The target is the putative UDP-N-acetylglucosamine--peptide N-acetylglucosaminyltransferase SEC of flowering plants.

Target sequence: MHQGNYADAITCYTEVHRIDPTAADALVNRGNKFKEIDRVNEAIQDYVQAATIRPNMPEAHANLASAYKDSGLVETAIISYKQALRLRPDFPEATSCILYSVSVTRKTEMACFEMLKKLLEGK

Starting nanobody, numbered sequentially along the chain: EVQLVESGGGQVETGGSLRLSCQASGSTSRILAMAWFRQRPGKEREFVATIEWPIGITTYGSSVKGRFTISRDNAKSTVYLQMNSLKPEDTAVYYCYALVGGRNSWGQGTQVTVSS

This is the structural model for those sequences.
């Protein structure tokens, strides 16, 4: 039922990517659908490929980071969020996830937290 | 910074096999994925395969699916490409690529030539 709708979308984005192997947007969209049905490893696969073929695509890095965070790989997620922010400094989803990830890991992250906040606001 | 060194290229007959290696050095703890691309004469560089570093999830280009296998040795920060059932259209320069948190890196390339 719900999986039938996601399967149709997955099939569509798969065909778009087959026709244009450089269509990183299609990979991100397909990865999003995989994540929505809790197929997180397939989502990571798509986000990594998107970031590999189009390294300057902040959405690919941010979505990859979110998938790593949901998988419990917090340190890896922070690396990916930082890349998304480097490419697009006003990316609010990456900002929120970095702040959350840092606050979960260490008390000593308070100074880092304030520094990141200043960086993102003081653009 | 991450530096990449490819090896294992060469000449092989149609139907044969080769194994490429790519060793990363430098700031390897920041690697998110390693990949292989290839460039045939007169064509743009195209995606071949990638392996995601923390979990080991792999992805393949459609033209190599079922014939090529990407793998890694985390202790050596090395990625491999096992190329089986090689065809003349696989003739290309193969490039190693590292997706890194700060800056991405390319190898110098290794020639693979598949003869009829």
């Amino acid at each position: 039922m719900h999986q039938g709708n996601y399967a149709d979308a997955i099939t569509c984005y798969t065909e778009v990517h087959r026709i244009d192997p450089t269509a990183a947007d299609a990979l991100v969209n397909r990865g999003n659908k995989f994540k929505e049905i809790d197929r997180v490893n397939e989502a990571i696969q798509d986000y990594v490929q998107a970031a590999t073929i189009r390294p300057n695509m902040p959405e690919a890095h941010a979505n990859l980071a979110s998938a790593y965070k949901d998988s419990g790989l917090v340190e890896t997620a922070i690396i990916s969020y930082k890349q998304a922010l480097r490419l697009r400094p006003d990316f609010p989803e990456a900002t929120s996830c970095i702040l959350y990830s840092v606050s979960v890991t260490r008390k000593t992250e308070m100074a880092c937290f304030e520094m990141l906040k200043k960086l993102l606001e003081g653009k | 910074e991450v530096q990449l060194v490819e090896s294992g290229g060469g000449q092989v007959e149609t139907g044969g096999s080769l194994r490429l290696s790519c060793q990363a050095s430098g700031s390897t703890s920041r690697i998110l994925a390693m990949a292989w691309f290839r460039q045939r004469p007169g064509k743009e560089r195209e995606f071949v395969a990638t392996i995601e570093w923390p979990i080991g999830i792999t992805t393949y280009g459609s033209s190599v699916k079922g014939r090529f296998t990407i793998s890694r040795d985390n202790a050596k920060s090395t990625v491999y490409l096992q190329m089986n059932s090689l065809k003349p259209e696989d003739t290309a320069v193969y490039y190693c690529y590292a997706l890194v948190g700060g800056r991405n890196s390319w190898g110098q390339g290794t020639q693979v030539t598949v003869s009829s």

Every structure and outcome here is a computed prediction, not a laboratory measurement.

When the swap of glycine 102 to arginine is introduced into the starting nanobody, predicted binding is weakened. In CDR3, the backbone of Gly102 hydrogen-bonds to the target's Arg86, whereas the variant has no reliable placement. A second positive charge may be unwelcome there, or the loop may need glycine's flexibility.

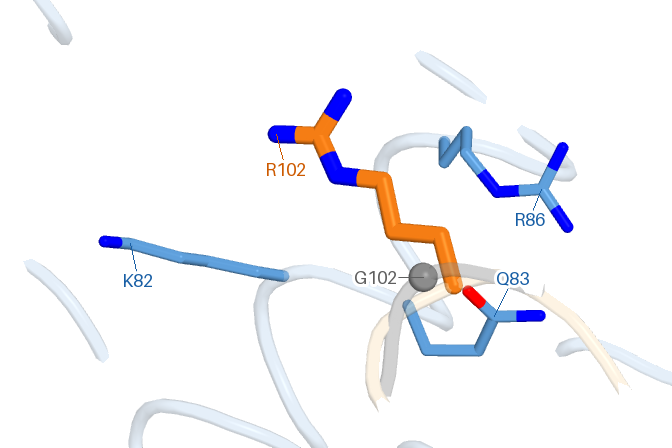
Glycine 102 to arginine, overlaid on the earlier pose near target Lys82, Gln83 and Arg86, with the old side chain gray, the new one orange and target residues blue. Throughout, dashed lines are the polar contacts of just the one model drawn; a bond that most other predictions lack is treated as absent in the text.

Swapping leucine 32 to threonine in CDR1 is likely a setback. Leu32 rests against the target's Ile79, and with threonine the docking becomes uncertain. A shorter, more polar side chain probably covers that hydrophobic surface less well.

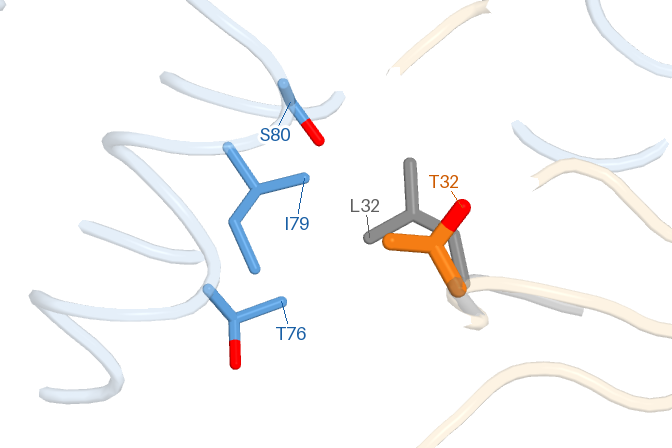
Leucine 32 to threonine, overlaid on the earlier pose near target Thr76, Ile79 and Ser80.

Relative to the running best, leucine 99 to methionine weakens the predicted association. Leu99 in CDR3 sits against the target's Ala51, while the variant finds no dependable fit. Both side chains are hydrophobic, so leucine's branched shape may be what counts.

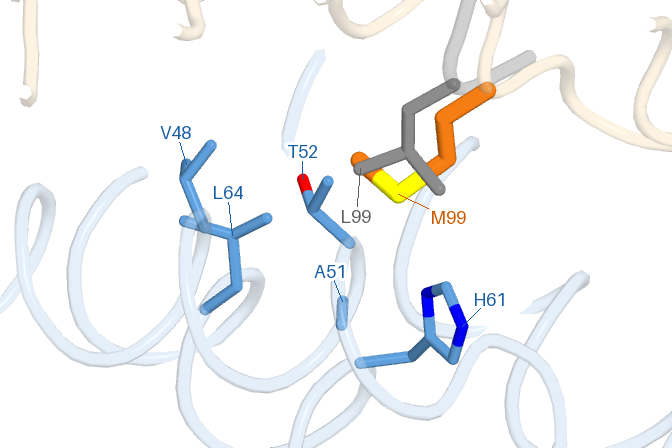
Leucine 99 to methionine, with target Val48, Ala51 and His61.

When it comes to isoleucine 55 to glutamine plus isoleucine 57 to lysine, modelled binding gets worse. In CDR2, Ile55 meets the target's Leu73, and Ile57 lies across its Asn41, Ile44 and Gln45. No clear pose remains. Polar replacements plausibly spoil this packing, though neither swap can be blamed individually.

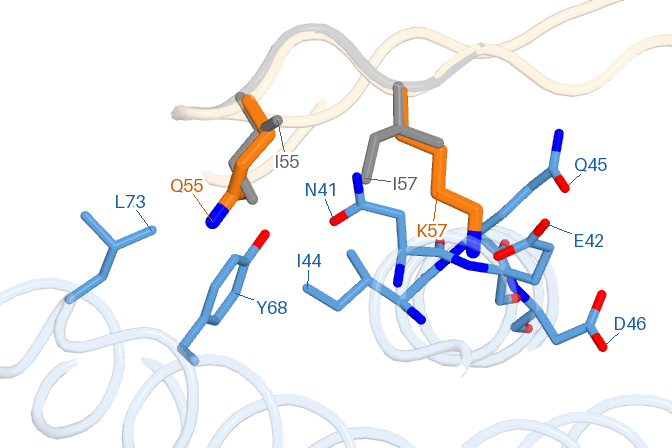
Isoleucine 55 to glutamine and isoleucine 57 to lysine, overlaid on the earlier pose near target Ile44, Gln45 and Leu73.

With threonine 50 to phenylalanine and asparagine 104 to valine introduced together, predicted binding is weakened. Thr50 in CDR2 only grazes the target's Val48 and Thr52, as Asn104 in CDR3 does its Pro55. The variant's placement is unresolved, and such light contacts do little to explain why.

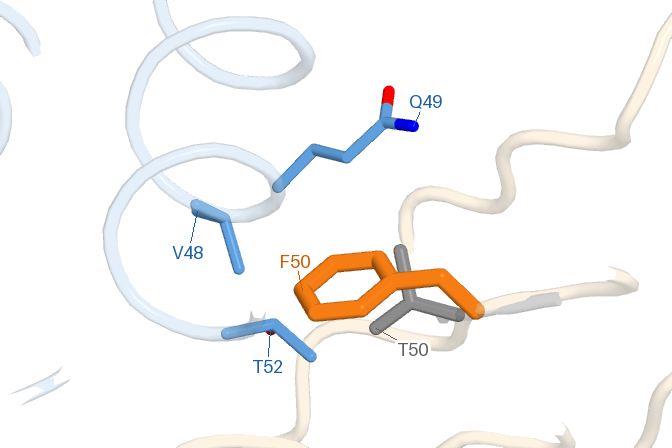
Threonine 50 to phenylalanine, with target Val48, Gln49 and Thr52.

Swapping glycine 101 to glutamate in CDR3 is likely an improvement. Glycine hardly reaches the target's Ile79 and Gln83, but glutamate lies against its Ile79 and Lys82 and forms a salt bridge with its Arg86. An acid seems well suited to this basic patch. The binder's Leu99 also gains target His61, and its Gly102 backbone bonds to target Gln83, although its Glu52 stops packing against target Tyr68. This variant becomes the running best.

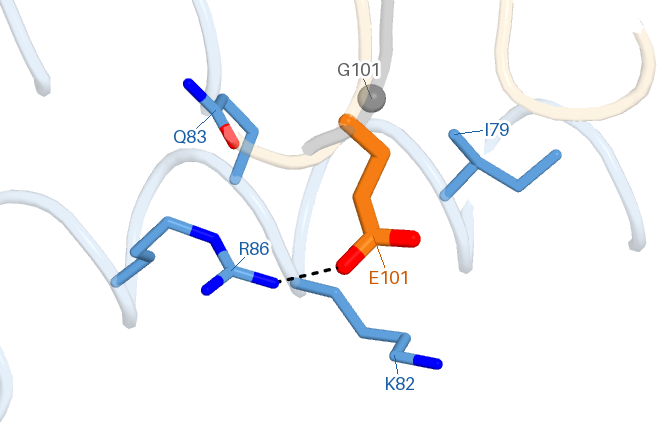
Glycine 101 to glutamate, with target Ile79, Lys82, Gln83 and Arg86.

Relative to the new running best, glutamate 52 to tyrosine greatly weakens the predicted association. Glu52 in CDR2 nestles against the target's Ile44 and Val48 and hydrogen-bonds to its Tyr68. The variant has no trustworthy pose, perhaps because a bulky ring cannot reproduce that arrangement.

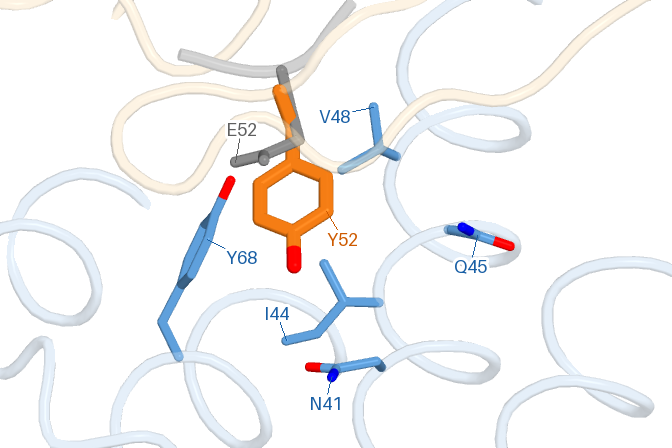
Glutamate 52 to tyrosine, with target Ile44, Val48 and Tyr68.

As for glutamate 52 to tyrosine paired with asparagine 104 to serine, modelled binding gets much worse. Docking is again uncertain. Replacing the hydrogen-bonding glutamate is costly enough alone, so this says little about serine at a position that just brushes the target's Pro55.

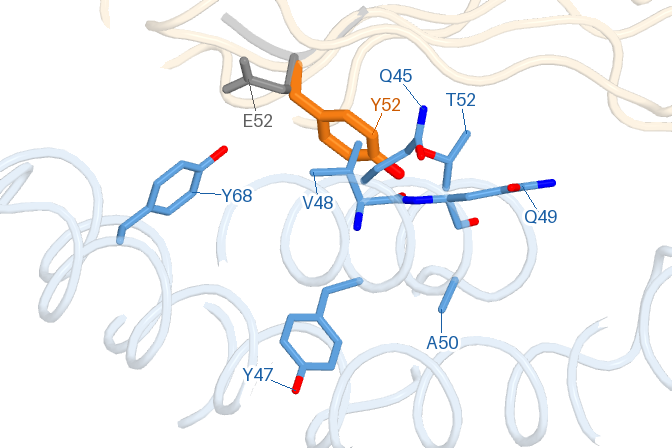
Glutamate 52 to tyrosine, overlaid on the earlier pose near target Gln45, Val48 and Tyr68.

When tyrosine 97 to glycine is introduced, predicted binding is sharply weakened. Tyr97 in CDR3 leans on the target's Thr52. Glycine leaves no side chain to do so and may loosen the base of the loop, which would fit the lack of a settled pose.

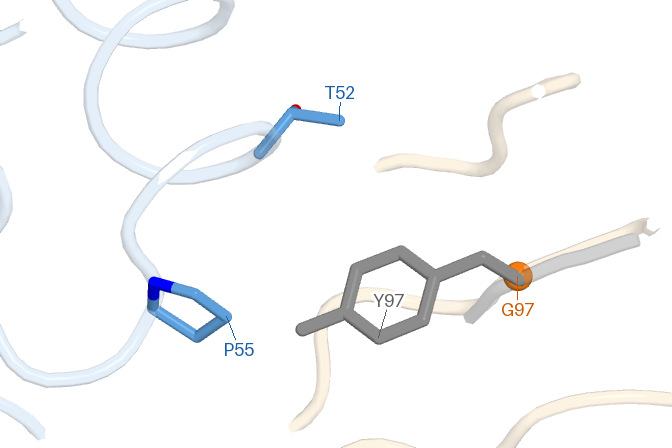
Tyrosine 97 to glycine, with target Thr52 and Pro55.

Swapping isoleucine 55 to proline is likely a major setback. The contact with the target's Leu73 gives way to an uncertain placement. Proline has less reach and restricts the backbone, so it may distort CDR2.

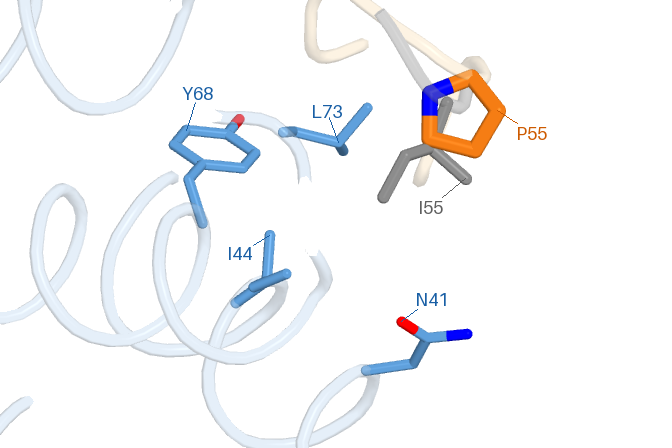
Isoleucine 55 to proline, overlaid on the earlier pose near target Tyr68 and Leu73.

Compared with the running best, leucine 32 to alanine greatly weakens the predicted association. The variant does not dock convincingly. Like threonine, alanine is probably too short to take over leucine's contact with the target's Ile79.

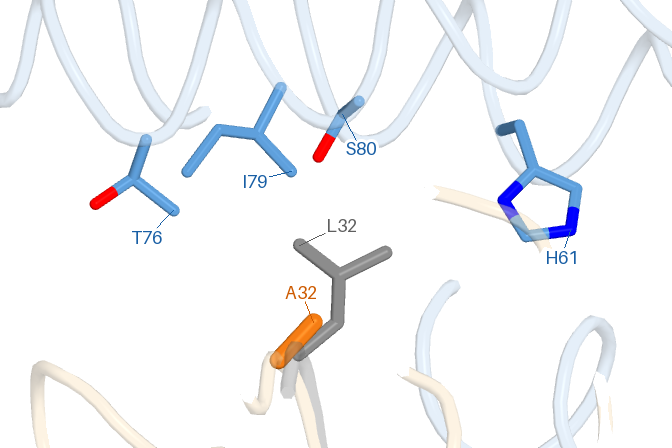
Leucine 32 to alanine, overlaid on the earlier pose near target Ile79 and Ser80.

In the case of tyrosine 97 to histidine, modelled binding gets worse, though less severely than with glycine. No reliable pose emerges. A smaller, more polar ring may only partly replace tyrosine against the target's Thr52.

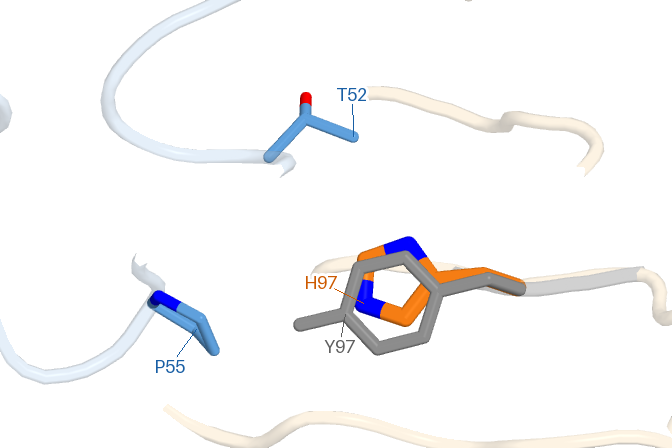
Tyrosine 97 to histidine, overlaid on the earlier pose near target Thr52 and Pro55.

When isoleucine 55 to lysine is introduced alongside asparagine 104 to serine, predicted binding is much weakened. The placement is unclear. A charge is a poor match for the target's Leu73, which isoleucine covers, but a cost from serine beside its Pro55 cannot be excluded.

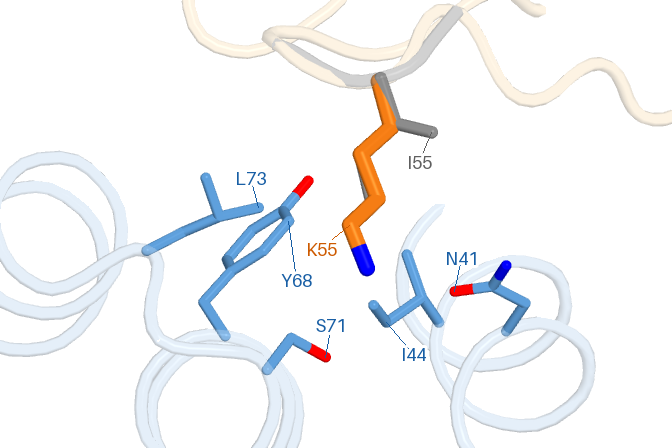
Isoleucine 55 to lysine, overlaid on the earlier pose near target Tyr68 and Leu73.

Swapping leucine 32 to methionine together with arginine 103 to tyrosine is likely an improvement. Met32 trades leucine's packing on the target's Ile79 for glancing contacts with its His61, Ser80 and Gln83. In CDR3, Arg103 has no stable partner, while Tyr103 brushes target Gln83. The binder's Ile55 picks up target Tyr68, and its Glu101 loses target Lys82. These contacts do not clearly explain the gain, and neither swap can be credited alone. Both are carried forward.

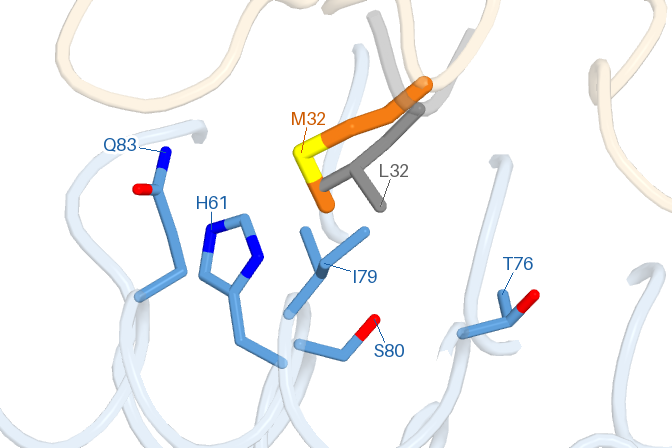
Leucine 32 to methionine, with target His61, Ile79, Ser80 and Gln83.

Against this updated running best, glutamate 52 to tyrosine greatly weakens the predicted association. Glutamate still contacts the target's Ile44 and Val48 and bonds to its Tyr68, while tyrosine again leaves the docking in doubt.

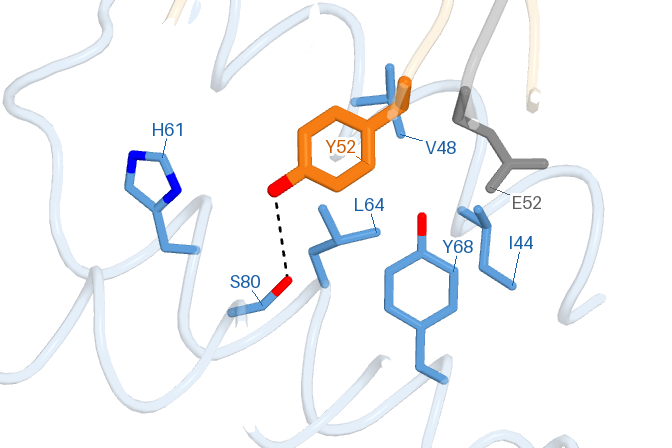
Glutamate 52 to tyrosine, with target Ile44, Val48 and Tyr68.

When it comes to isoleucine 57 to threonine plus tyrosine 97 to threonine, modelled binding gets much worse. Ile57 spans the target's Asn41, Ile44 and Gln45, and Tyr97 now both presses on its Thr52 and hydrogen-bonds to that residue's backbone. The variant has no firm pose. Both swaps remove hydrophobic bulk, and either could be responsible.

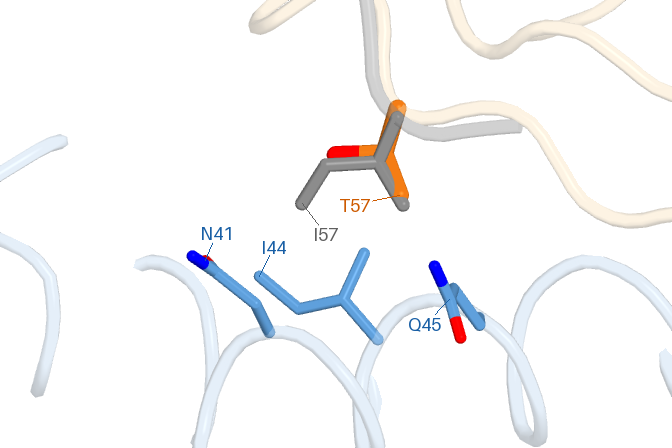
Isoleucine 57 to threonine, with target Asn41, Ile44 and Gln45.

When asparagine 104 to valine is introduced alone, predicted binding is improved. Asparagine merely skims the target's Pro55, whereas valine packs against it, a natural match for proline's nonpolar ring. The binder's Thr59 also gains a hydrogen bond to target Gln49. The earlier loss with this swap may therefore reflect the accompanying Phe50, although the background also differs. Val104 joins the running best.

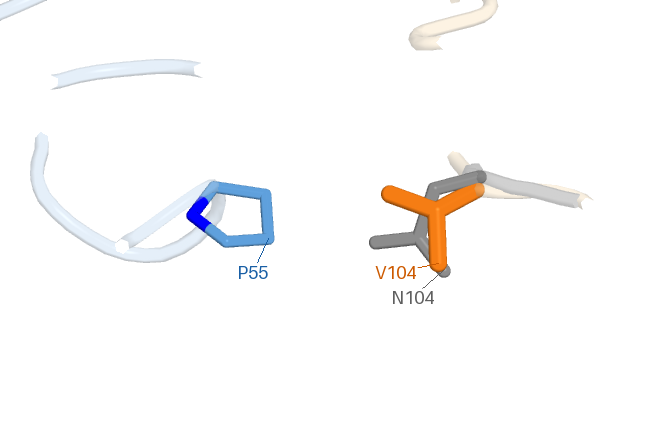
Asparagine 104 to valine, with target Pro55.

Swapping glutamate 52 to tyrosine along with glutamate 101 to glycine is likely a major setback. Tyr52 lies against the target's Val48, Leu64 and Tyr68 but lacks glutamate's hydrogen bond. Gly101 gives up target Ile79 and only grazes target Gln83 and Arg86. The binder's Thr50 gains target Thr52, but its Pro54, Ile55 and Ile57 lose target Tyr68, Leu73 and Asn41, respectively.

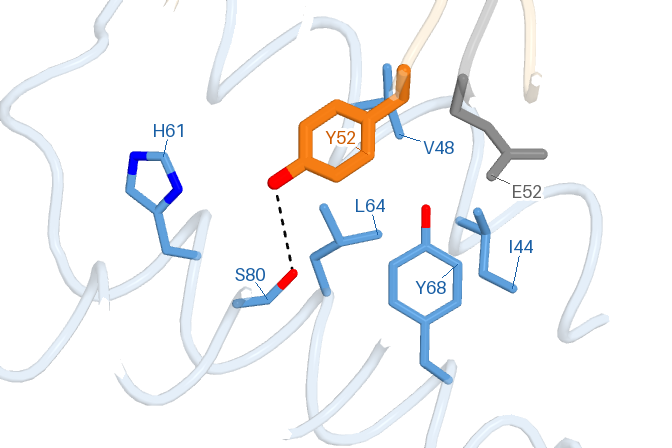
Glutamate 52 to tyrosine, with target Val48, Leu64 and Tyr68.

Relative to the running best, glutamate 52 to tyrosine alone weakens the predicted association. The ring meets the target's Val48 and Leu64, but the hydrogen bond to its Tyr68 and the same three CDR2 contacts disappear, suggesting that the ring displaces the loop. New packing of binder Thr50 on target Thr52 and binder Leu99 on target Pro55 does not compensate. The loss is milder than with glycine at 101, which supports a contribution from Glu101.

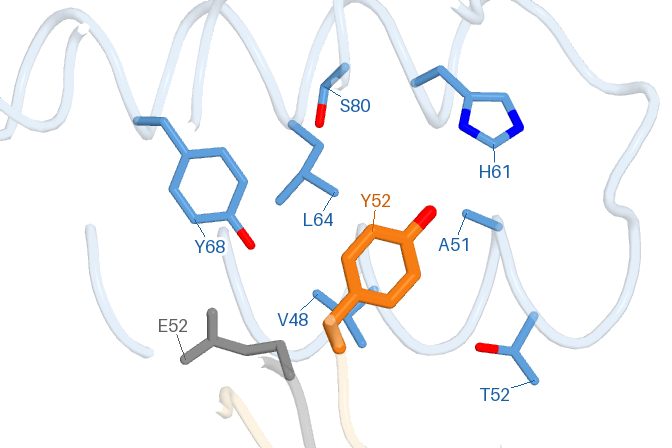
Glutamate 52 to tyrosine, with target Val48, Thr52, Leu64 and Tyr68.

The best design overall carries leucine 32 to methionine, glycine 101 to glutamate, arginine 103 to tyrosine and asparagine 104 to valine. It is predicted to bind far better than the starting nanobody, with moderate confidence in the interface.

Final sequence: EVQLVESGGGQVETGGSLRLSCQASGSTSRIMAMAWFRQRPGKEREFVATIEWPIGITTYGSSVKGRFTISRDNAKSTVYLQMNSLKPEDTAVYYCYALVEGYVSWGQGTQVTVSS

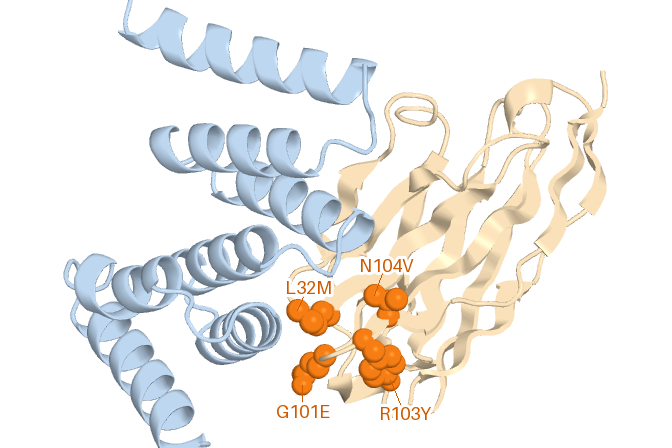
The final complex, with the target pale blue, the binder pale orange and side chains that differ from the start as orange spheres.

On this mostly helical target surface, the predictions favor hydrophobic packing supported by a few hydrogen bonds. In CDR2, they favor Glu52 bonded to the target's Tyr68, with Pro54, Ile55 and Ile57 covering its Thr76, Tyr68, Leu73 and Ile44. The binder's Thr58 backbone and Thr59 bond to target Gln45 and Gln49, and its framework Phe37 and Phe47 rest on target Thr52, though these four are untested.

In CDR3, they favor tyrosine at 97 against target Thr52, leucine at 99 against target Ala51 and His61, and valine at 104 against target Pro55. Glutamate suits 101, where packing on target Ile79 persists even though the salt bridge does not, and the Gly102 backbone bonds to target Gln83. Position 32 appears to need a long hydrophobic side chain, with Met32 finally settling against target Ile79 and Gln83 in a design that also carries Tyr103.

The predictions argue against tyrosine at binder position 52, short side chains at 32, smaller ones at 97, proline at 55, methionine at 99 and arginine at 102. Polar residues at 55 and 57 and phenylalanine at 50 also look unfavorable, though they appear only in paired swaps.